User: The target is a DUF5666 domain-containing protein from a Vulcanimicrobiota bacterium: MFSSIVRPSLGALFLAATLAPGLASASTVSASLVPDGTYVVQVEAVKDAQHALVLLPNGMETPLTATGSASFAKVKPHQQLRVSIIAGKTPVLAVTRR

The starting design is a 65-residue minibinder: SEIFNQAFSDLIKLGEEAGMSKDQIGDLWNQILEDYDEEDFEKMSYEEIIAMLRKRIAKYLAANQ

In silico complex, binder last:
């Protein structure tokens, strides 16, 4: 019987790591490695109408490329977006409201 | 919404089954959302959404042959 005392430290470590804003930059992952699907992301930077750096729900950053009629032109840093990602590209995005 | 997220997932699955590339699936999703918004999906049953997706896939493939 191993006390959870020894091992909840892994859970605590996880929580502490997620609560260290401003101590470390988020890691960057290639958009092609993001599983296809829909995500709520936070905009970190907008490079141009087709390119933005976003923070994924797992805490990693990824450069997104807008395709089709999707555009970052009206998007500002720190906004939350709902994005559809497929094959590393986002054909649909919308600013979410709080 | 969960319905919106599920519709995209279903389009990916159905599109791949029909032989569409990921780029084609993304293009079709964009076209669908020209005609339907999230509120429209919330008014549809699952069966209606699937039927619409299958119809759109067939139309897309016919137009791009």
């Amino acid at each position: 019987m191993f006390s959870s005392i020894v091992r909840p430290s892994l859970g605590a470590l996880f929580l502490a790591a997620t609560l260290a804003p401003g101590l470390a930059s988020a890691s960057t992952v290639s958009a092609s490695l993001v599983p296809d699907g829909t995500y709520v992301v936070q905009v970190e930077a907008v490079k141009d109408a087709q390119h933005a750096l976003v923070l994924l729900p797992n805490g990693m950053e990824t450069p997104l490329t807008a395709t089709g009629s999707a555009s970052f032109a009206k998007v500002k840093p720190h906004q939350q977006l709902r994005v559809s990602i497929i094959a590393g590209k986002t054909p649909v995005l919308a600013v979410t409201r709080r | 919404s969960e319905i919106f997220n599920q519709a995209f997932s279903d389009l990916i699955k159905l599109g791949e089954e029909a032989g569409m590339s990921k780029d084609q699936i993304g293009d079709l999703w964009n076209q669908i959302l020209e005609d339907y918004d999230e509120e429209d999906f919330e008014k549809m049953s699952y069966e209606e959404i699937i039927a619409m997706l299958r119809k759109r896939i067939a139309k897309y493939l016919a137009a791009n042959q």

Where does it sit?

Model: Its helices face target strand residues Gly37, Thr38, Arg82, Ser84, Ile85 and Val92, and loop residues Asp36, Ser69, Ile86, Ala87, Lys89 and Pro91. All structures and outcomes here are computed, with no experiment behind them.

User: The binder's Ile12, in helix 1, rests against target Ile86. How does Ile12Lys compare with the starting design?

Model: It falls short in predicted affinity, and no reliable pose emerges. A charged side chain probably suits this hydrophobic neighbour poorly.

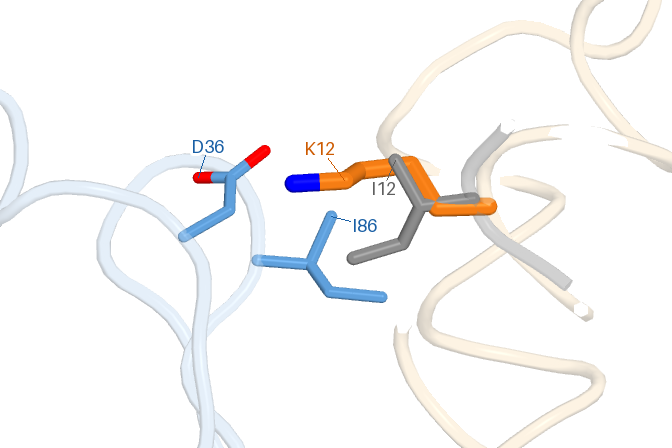
Ile12Lys near Asp36 and Ile86, with the old side chain gray, the new one orange and target residues blue. Dashes in these pictures mark polar contacts in a single prediction; the description keeps to bonds found in a majority of the models.

User: Glu38, in binder helix 3, forms a salt bridge with target Arg82. Does Glu38Asp improve binding?

Model: Yes, predicted binding goes up, making this the running best. Aspartate keeps the bridge, and its shorter side chain may have less freedom to lose on pairing.

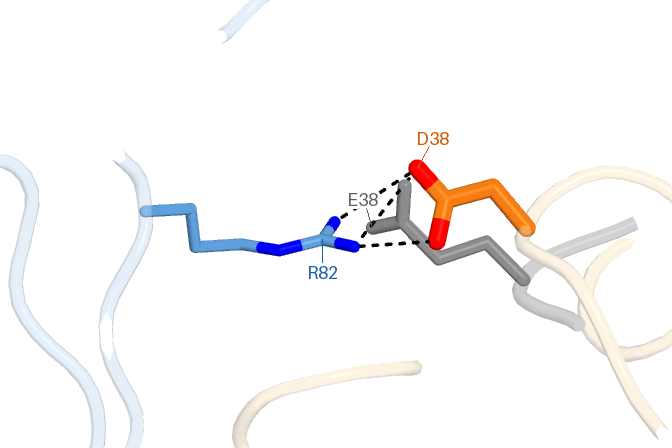
Glu38Asp beside target Arg82.

User: Phe4, in helix 1, lies against target Thr38 and Arg82. What is the impact of Phe4Tyr?

Model: Positive, in the prediction, so it carries forward. The ring keeps both contacts, and a new hydrogen bond to target Ser84 plausibly explains the gain.

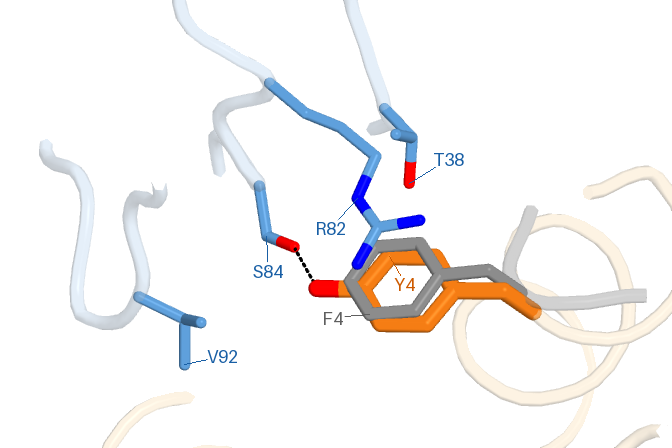
Phe4Tyr with target Thr38, Arg82, Ser84 and Val92.

User: Tyr4Phe+Asn30Ala removes that hydroxyl and changes Asn30, in helix 2, which hydrogen-bonds to target Ser69 and the Pro91 backbone. Does affinity beat the running best?

Model: Yes, predicted affinity is far better, and both mutations stay. Those hydrogen bonds disappear, Phe4 keeps its packing, and Ala30 only grazes target Pro91 and Val92. Since Phe4 merely restores an earlier, lower-ranked state, the gain points to Ala30, whose small size may let the helix settle better.

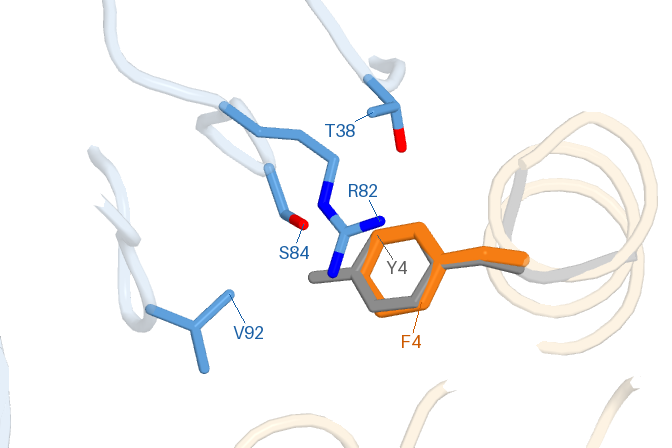
Tyr4Phe with target Thr38, Arg82, Ser84 and Val92.

User: Ile3, in helix 1, has no lasting target contact. How does Ile3Val compare?

Model: It closely matches the running best in the model and is not kept. Valine makes no consistent contact either.

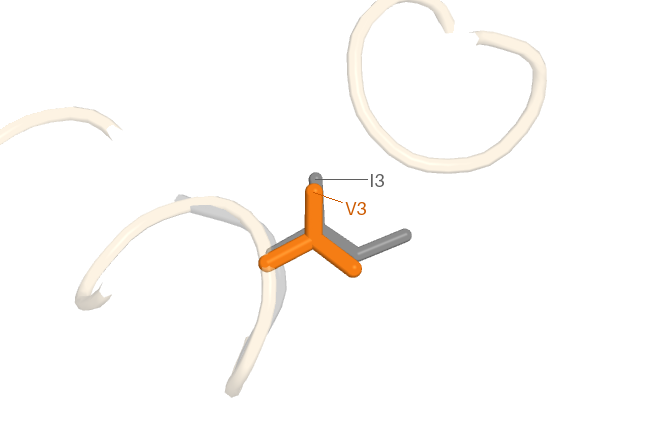
Ile3Val, with no target residue near enough to draw.

User: Phe4 meets target Thr38 and Arg82, while Phe8, one turn along, covers Gly37, Ser84, Ile85 and Ile86. Does Phe4Glu+Phe8His bind better?

Model: No, predicted binding is far worse, with no dependable pose. Making both positions polar probably sacrifices packing, though their contributions cannot be separated.

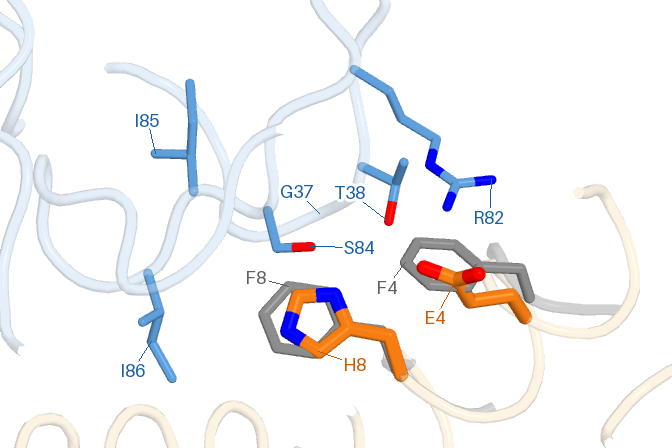
Phe4Glu+Phe8His overlaid on the earlier pose, with target Gly37, Thr38, Arg82, Ser84, Ile85 and Ile86.

User: Leu33, in helix 2, contacts target Val92. How would you describe the effect of Leu33Ala?

Model: Positive, as modelled, and it becomes the running best. Alanine still reaches Val92, so leucine may be bulkier than this spot needs.

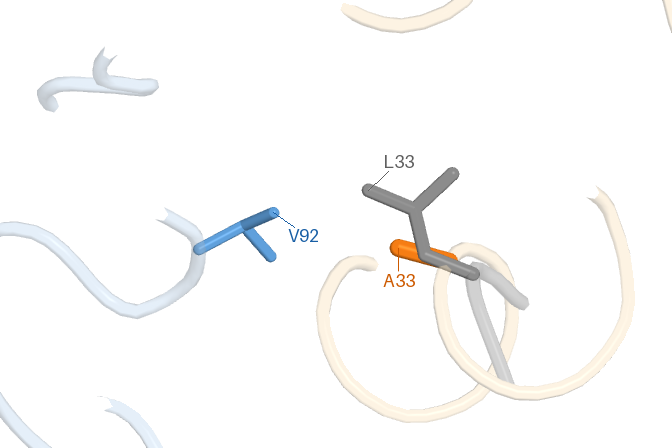
Leu33Ala beside target Val92.

User: Trp29, in helix 2, hydrogen-bonds to target Ser84 and leans on Val92. Does Trp29Leu give better affinity?

Model: No, predicted affinity is much poorer, and the placement becomes uncertain. Leucine lacks both the broad indole ring and its hydrogen-bond donor, and either could matter.

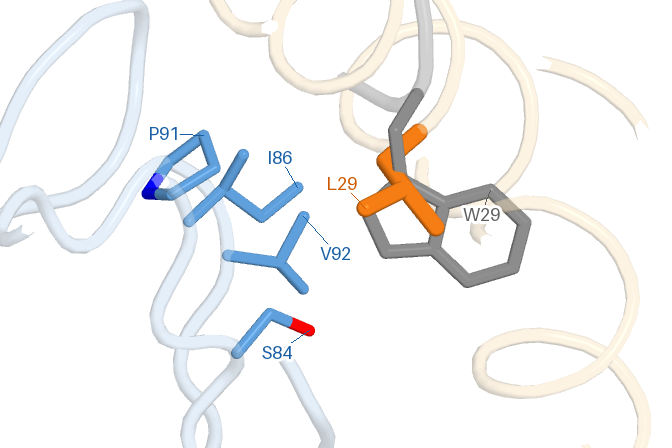
Trp29Leu with target Ser84, Ile86, Pro91 and Val92.

User: Phe4 now rests on target Arg82 alone. How does Phe4Ile compare?

Model: It is predicted to fall short. Ile4 holds no stable contact, suggesting that a flat ring reaches Arg82 better. Elsewhere, binder Asn5 trades packing on target Thr38 for a hydrogen bond, Phe8 picks up Thr38, and binder Glu16 loses its like-charge approach to target Asp36.

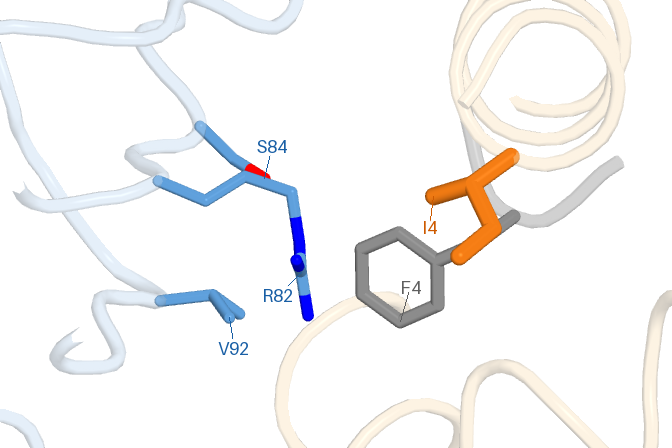
Phe4Ile with target Arg82, Ser84 and Val92.

User: Ala30 just brushes target Pro91 and Val92. Does Ala30Arg improve binding?

Model: No, computed binding drops sharply. Arginine only skims those residues and Ser69. The contacts don't explain the loss, though its bulk or charge may be hard to accommodate.

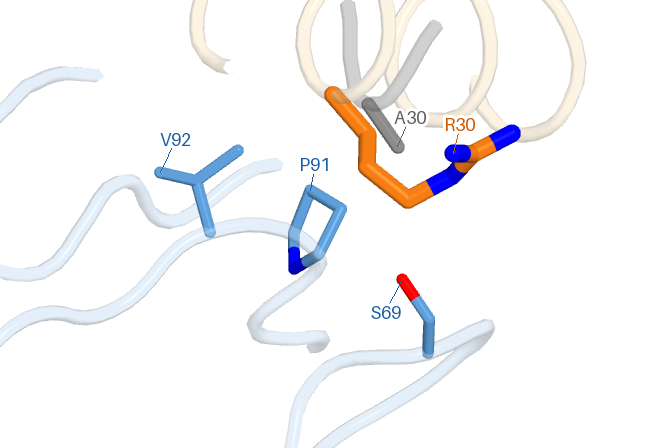
Ala30Arg with target Ser69, Pro91 and Val92.

User: Phe8 covers target Gly37 and Ser84 through Ile86, and Asp23, in helix 2, forms a salt bridge with target Lys89. What does Phe8Trp+Asp23Asn do?

Model: Its predicted effect is strongly negative, with no trustworthy pose. The larger ring, the lost charge or both could be responsible.

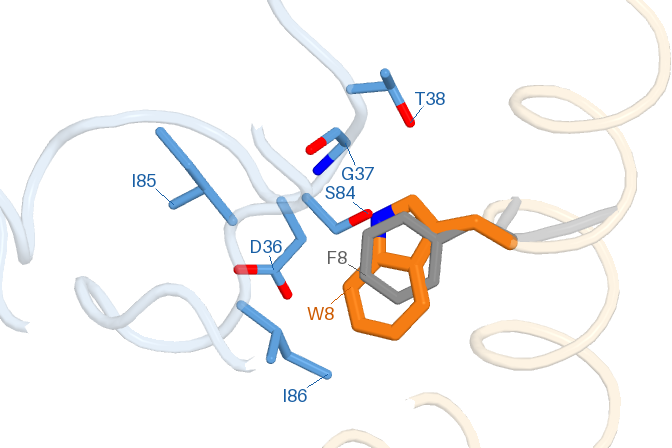
Phe8Trp overlaid on the earlier pose, with target Asp36, Gly37, Thr38, Ser84, Ile85 and Ile86.

User: Returning to Ala30 and its light contact with target Pro91 and Val92, does Ala30Ile raise affinity?

Model: No, modelled affinity is far poorer. Isoleucine does pack against Pro91, but its branched bulk may hold the helix away from its preferred position.

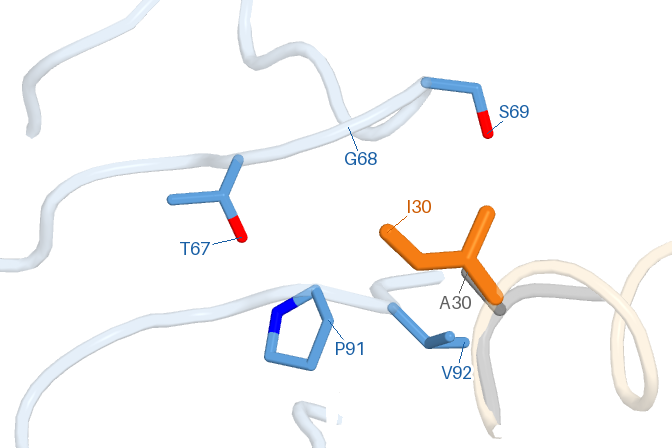
Ala30Ile with target Thr67, Gly68, Ser69, Pro91 and Val92.

User: Asn5, in helix 1, touches target Thr38, and Asp23 pairs with target Lys89. How does Asn5Phe+Asp23Glu compare?

Model: It falls far short in the prediction. Phe5 contacts target Thr38, Arg82 and Val83, with a backbone hydrogen bond to Thr38, while Glu23 loses the salt bridge. Either mutation could be responsible, and the added contacts do not rescue the pair.

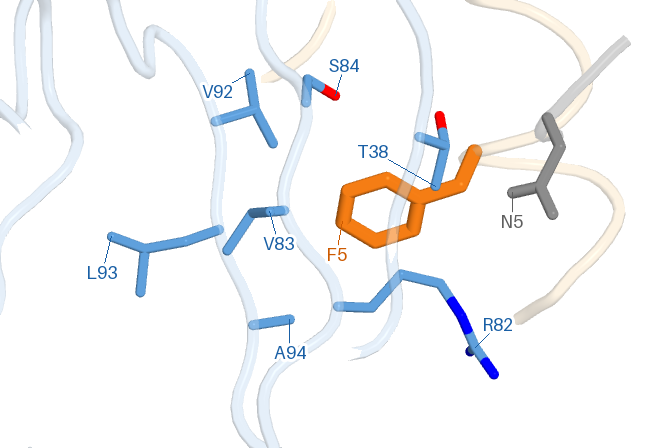
Asn5Phe with target Thr38, Arg82, Val83, Ser84, Val92, Leu93 and Ala94.

User: Does Ala30Trp, at that same glancing contact with target Pro91 and Val92, help binding?

Model: No, predicted binding is much worse, and no clear pose forms. Alanine outperforms every larger residue tried here, which suggests limited room.

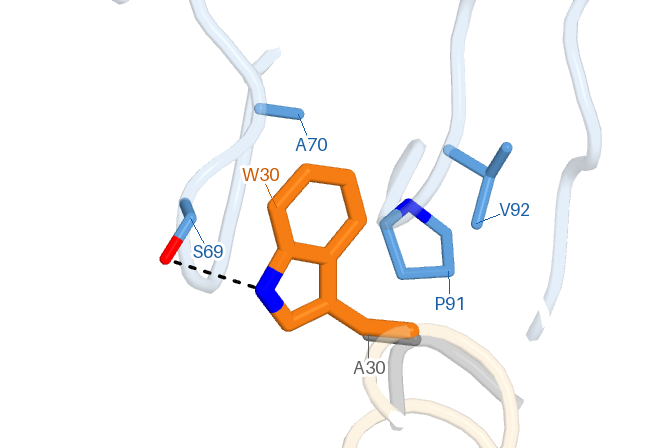
Ala30Trp with target Ser69, Ala70, Pro91 and Val92.

User: Ala33 sits against target Val92. What is the impact of Ala33Asp?

Model: Negligible, as computed, so alanine stays. Aspartate still meets Val92, suggesting that compactness matters more here than hydrophobicity.

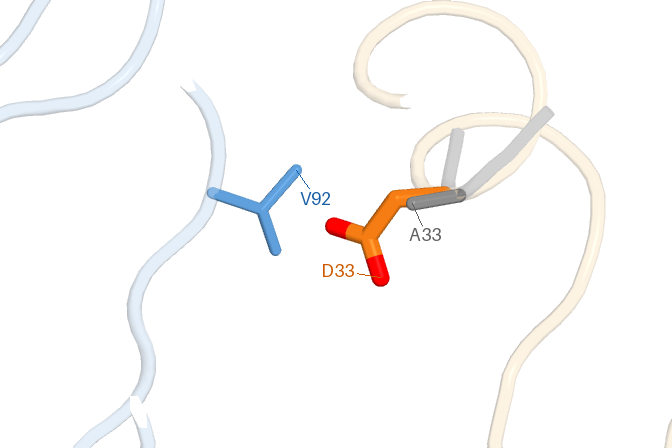
Ala33Asp beside target Val92.

User: Phe4 contacts target Arg82, and Ile12 now lies against target Asp36. Does Phe4Val+Ile12Lys give better affinity?

Model: No, predicted affinity is far poorer, without a reliable pose. Lys12 and the valine-like Ile4 each hurt separately, so both mutations may contribute, despite the opposite charge on Asp36.

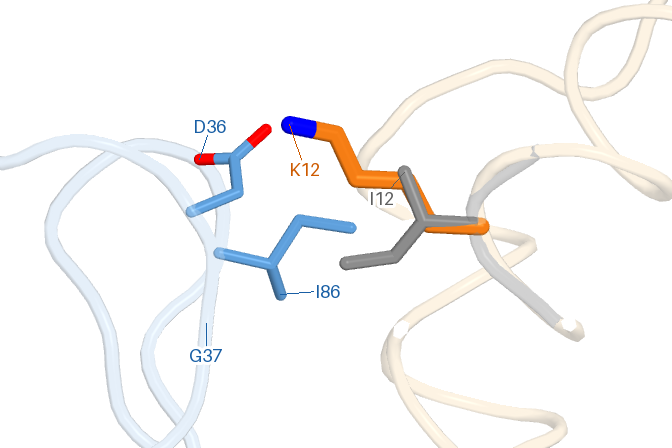
Ile12Lys overlaid on the earlier pose, with target Asp36, Gly37 and Ile86.

User: How does Phe8Trp alone compare, at the contact with target Gly37 and Ser84 through Ile86?

Model: It falls far below the running best in predicted affinity, with no settled pose. Tryptophan is probably too large for this patch. It could account for the earlier double mutant's loss, leaving Asp23Asn unresolved.

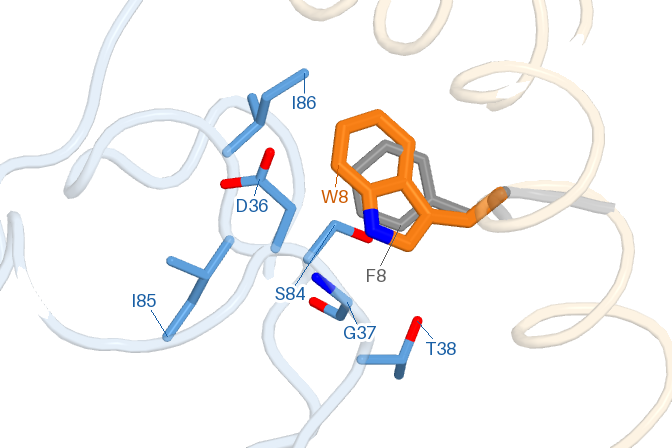
Phe8Trp overlaid on the earlier pose, with target Asp36, Gly37, Thr38, Ser84, Ile85 and Ile86.

User: Phe8 covers that same patch, and Glu34, in helix 2, grazes target Ser69. Does Phe8Asp+Glu34Tyr bind better?

Model: No, modelled binding is far worse, and the pose is uncertain. A charge on this largely nonpolar patch is a plausible cause, but neither mutation is tested alone.

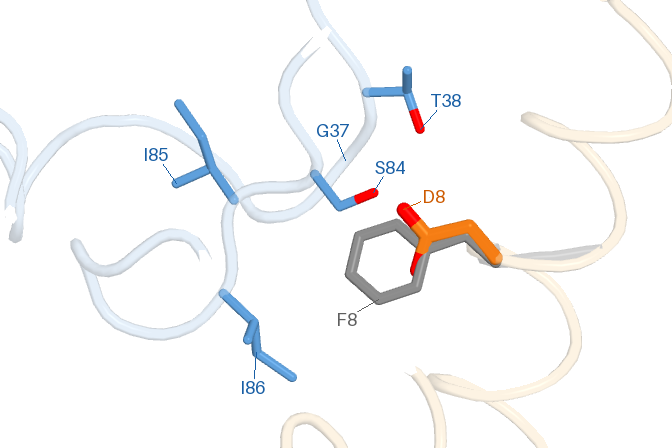
Phe8Asp overlaid on the earlier pose, with target Gly37, Thr38, Ser84, Ile85 and Ile86.

User: Which design is best overall?

Model: The one carrying Asn30Ala+Leu33Ala+Glu38Asp, with a confidently modelled interface and far better predicted binding than the start: SEIFNQAFSDLIKLGEEAGMSKDQIGDLWAQIAEDYDDEDFEKMSYEEIIAMLRKRIAKYLAANQ

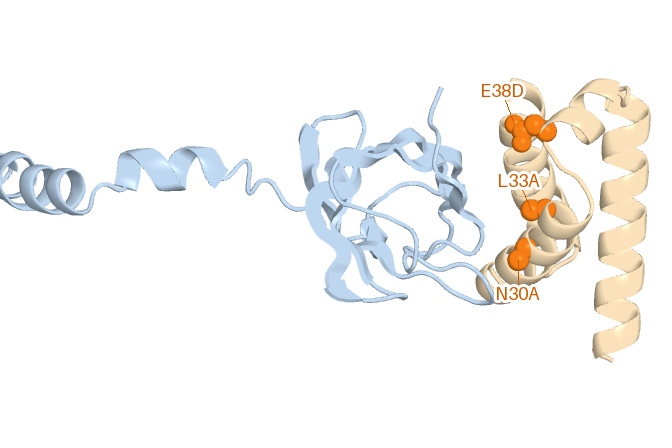
The final complex, with the target pale blue, the binder pale orange and side chains that differ from the start as orange spheres.

User: What does this target want from a binder?

Model: The predictions favor an interface carried by aromatics: Phe8 over target Gly37 and Ser84 through Ile86, Trp29 against Ser84 and Val92, and a ring at position 4 against Arg82. Tyrosine edges out phenylalanine at position 4, but is untested alongside Ala30.

They also favor small side chains facing target Pro91 and Val92: alanine at binder position 30, and alanine or aspartate at 33. Binder Asp38 is preferred to glutamate opposite Arg82. Binder Lys22 and Asp23 keep salt bridges to target Asp36 and Lys89, though their individual worth is untested.

The changes to avoid, by these predictions, are bulk at position 30, tryptophan at 8, lysine at 12, and swapping the rings at 4 or 29 for aliphatic side chains.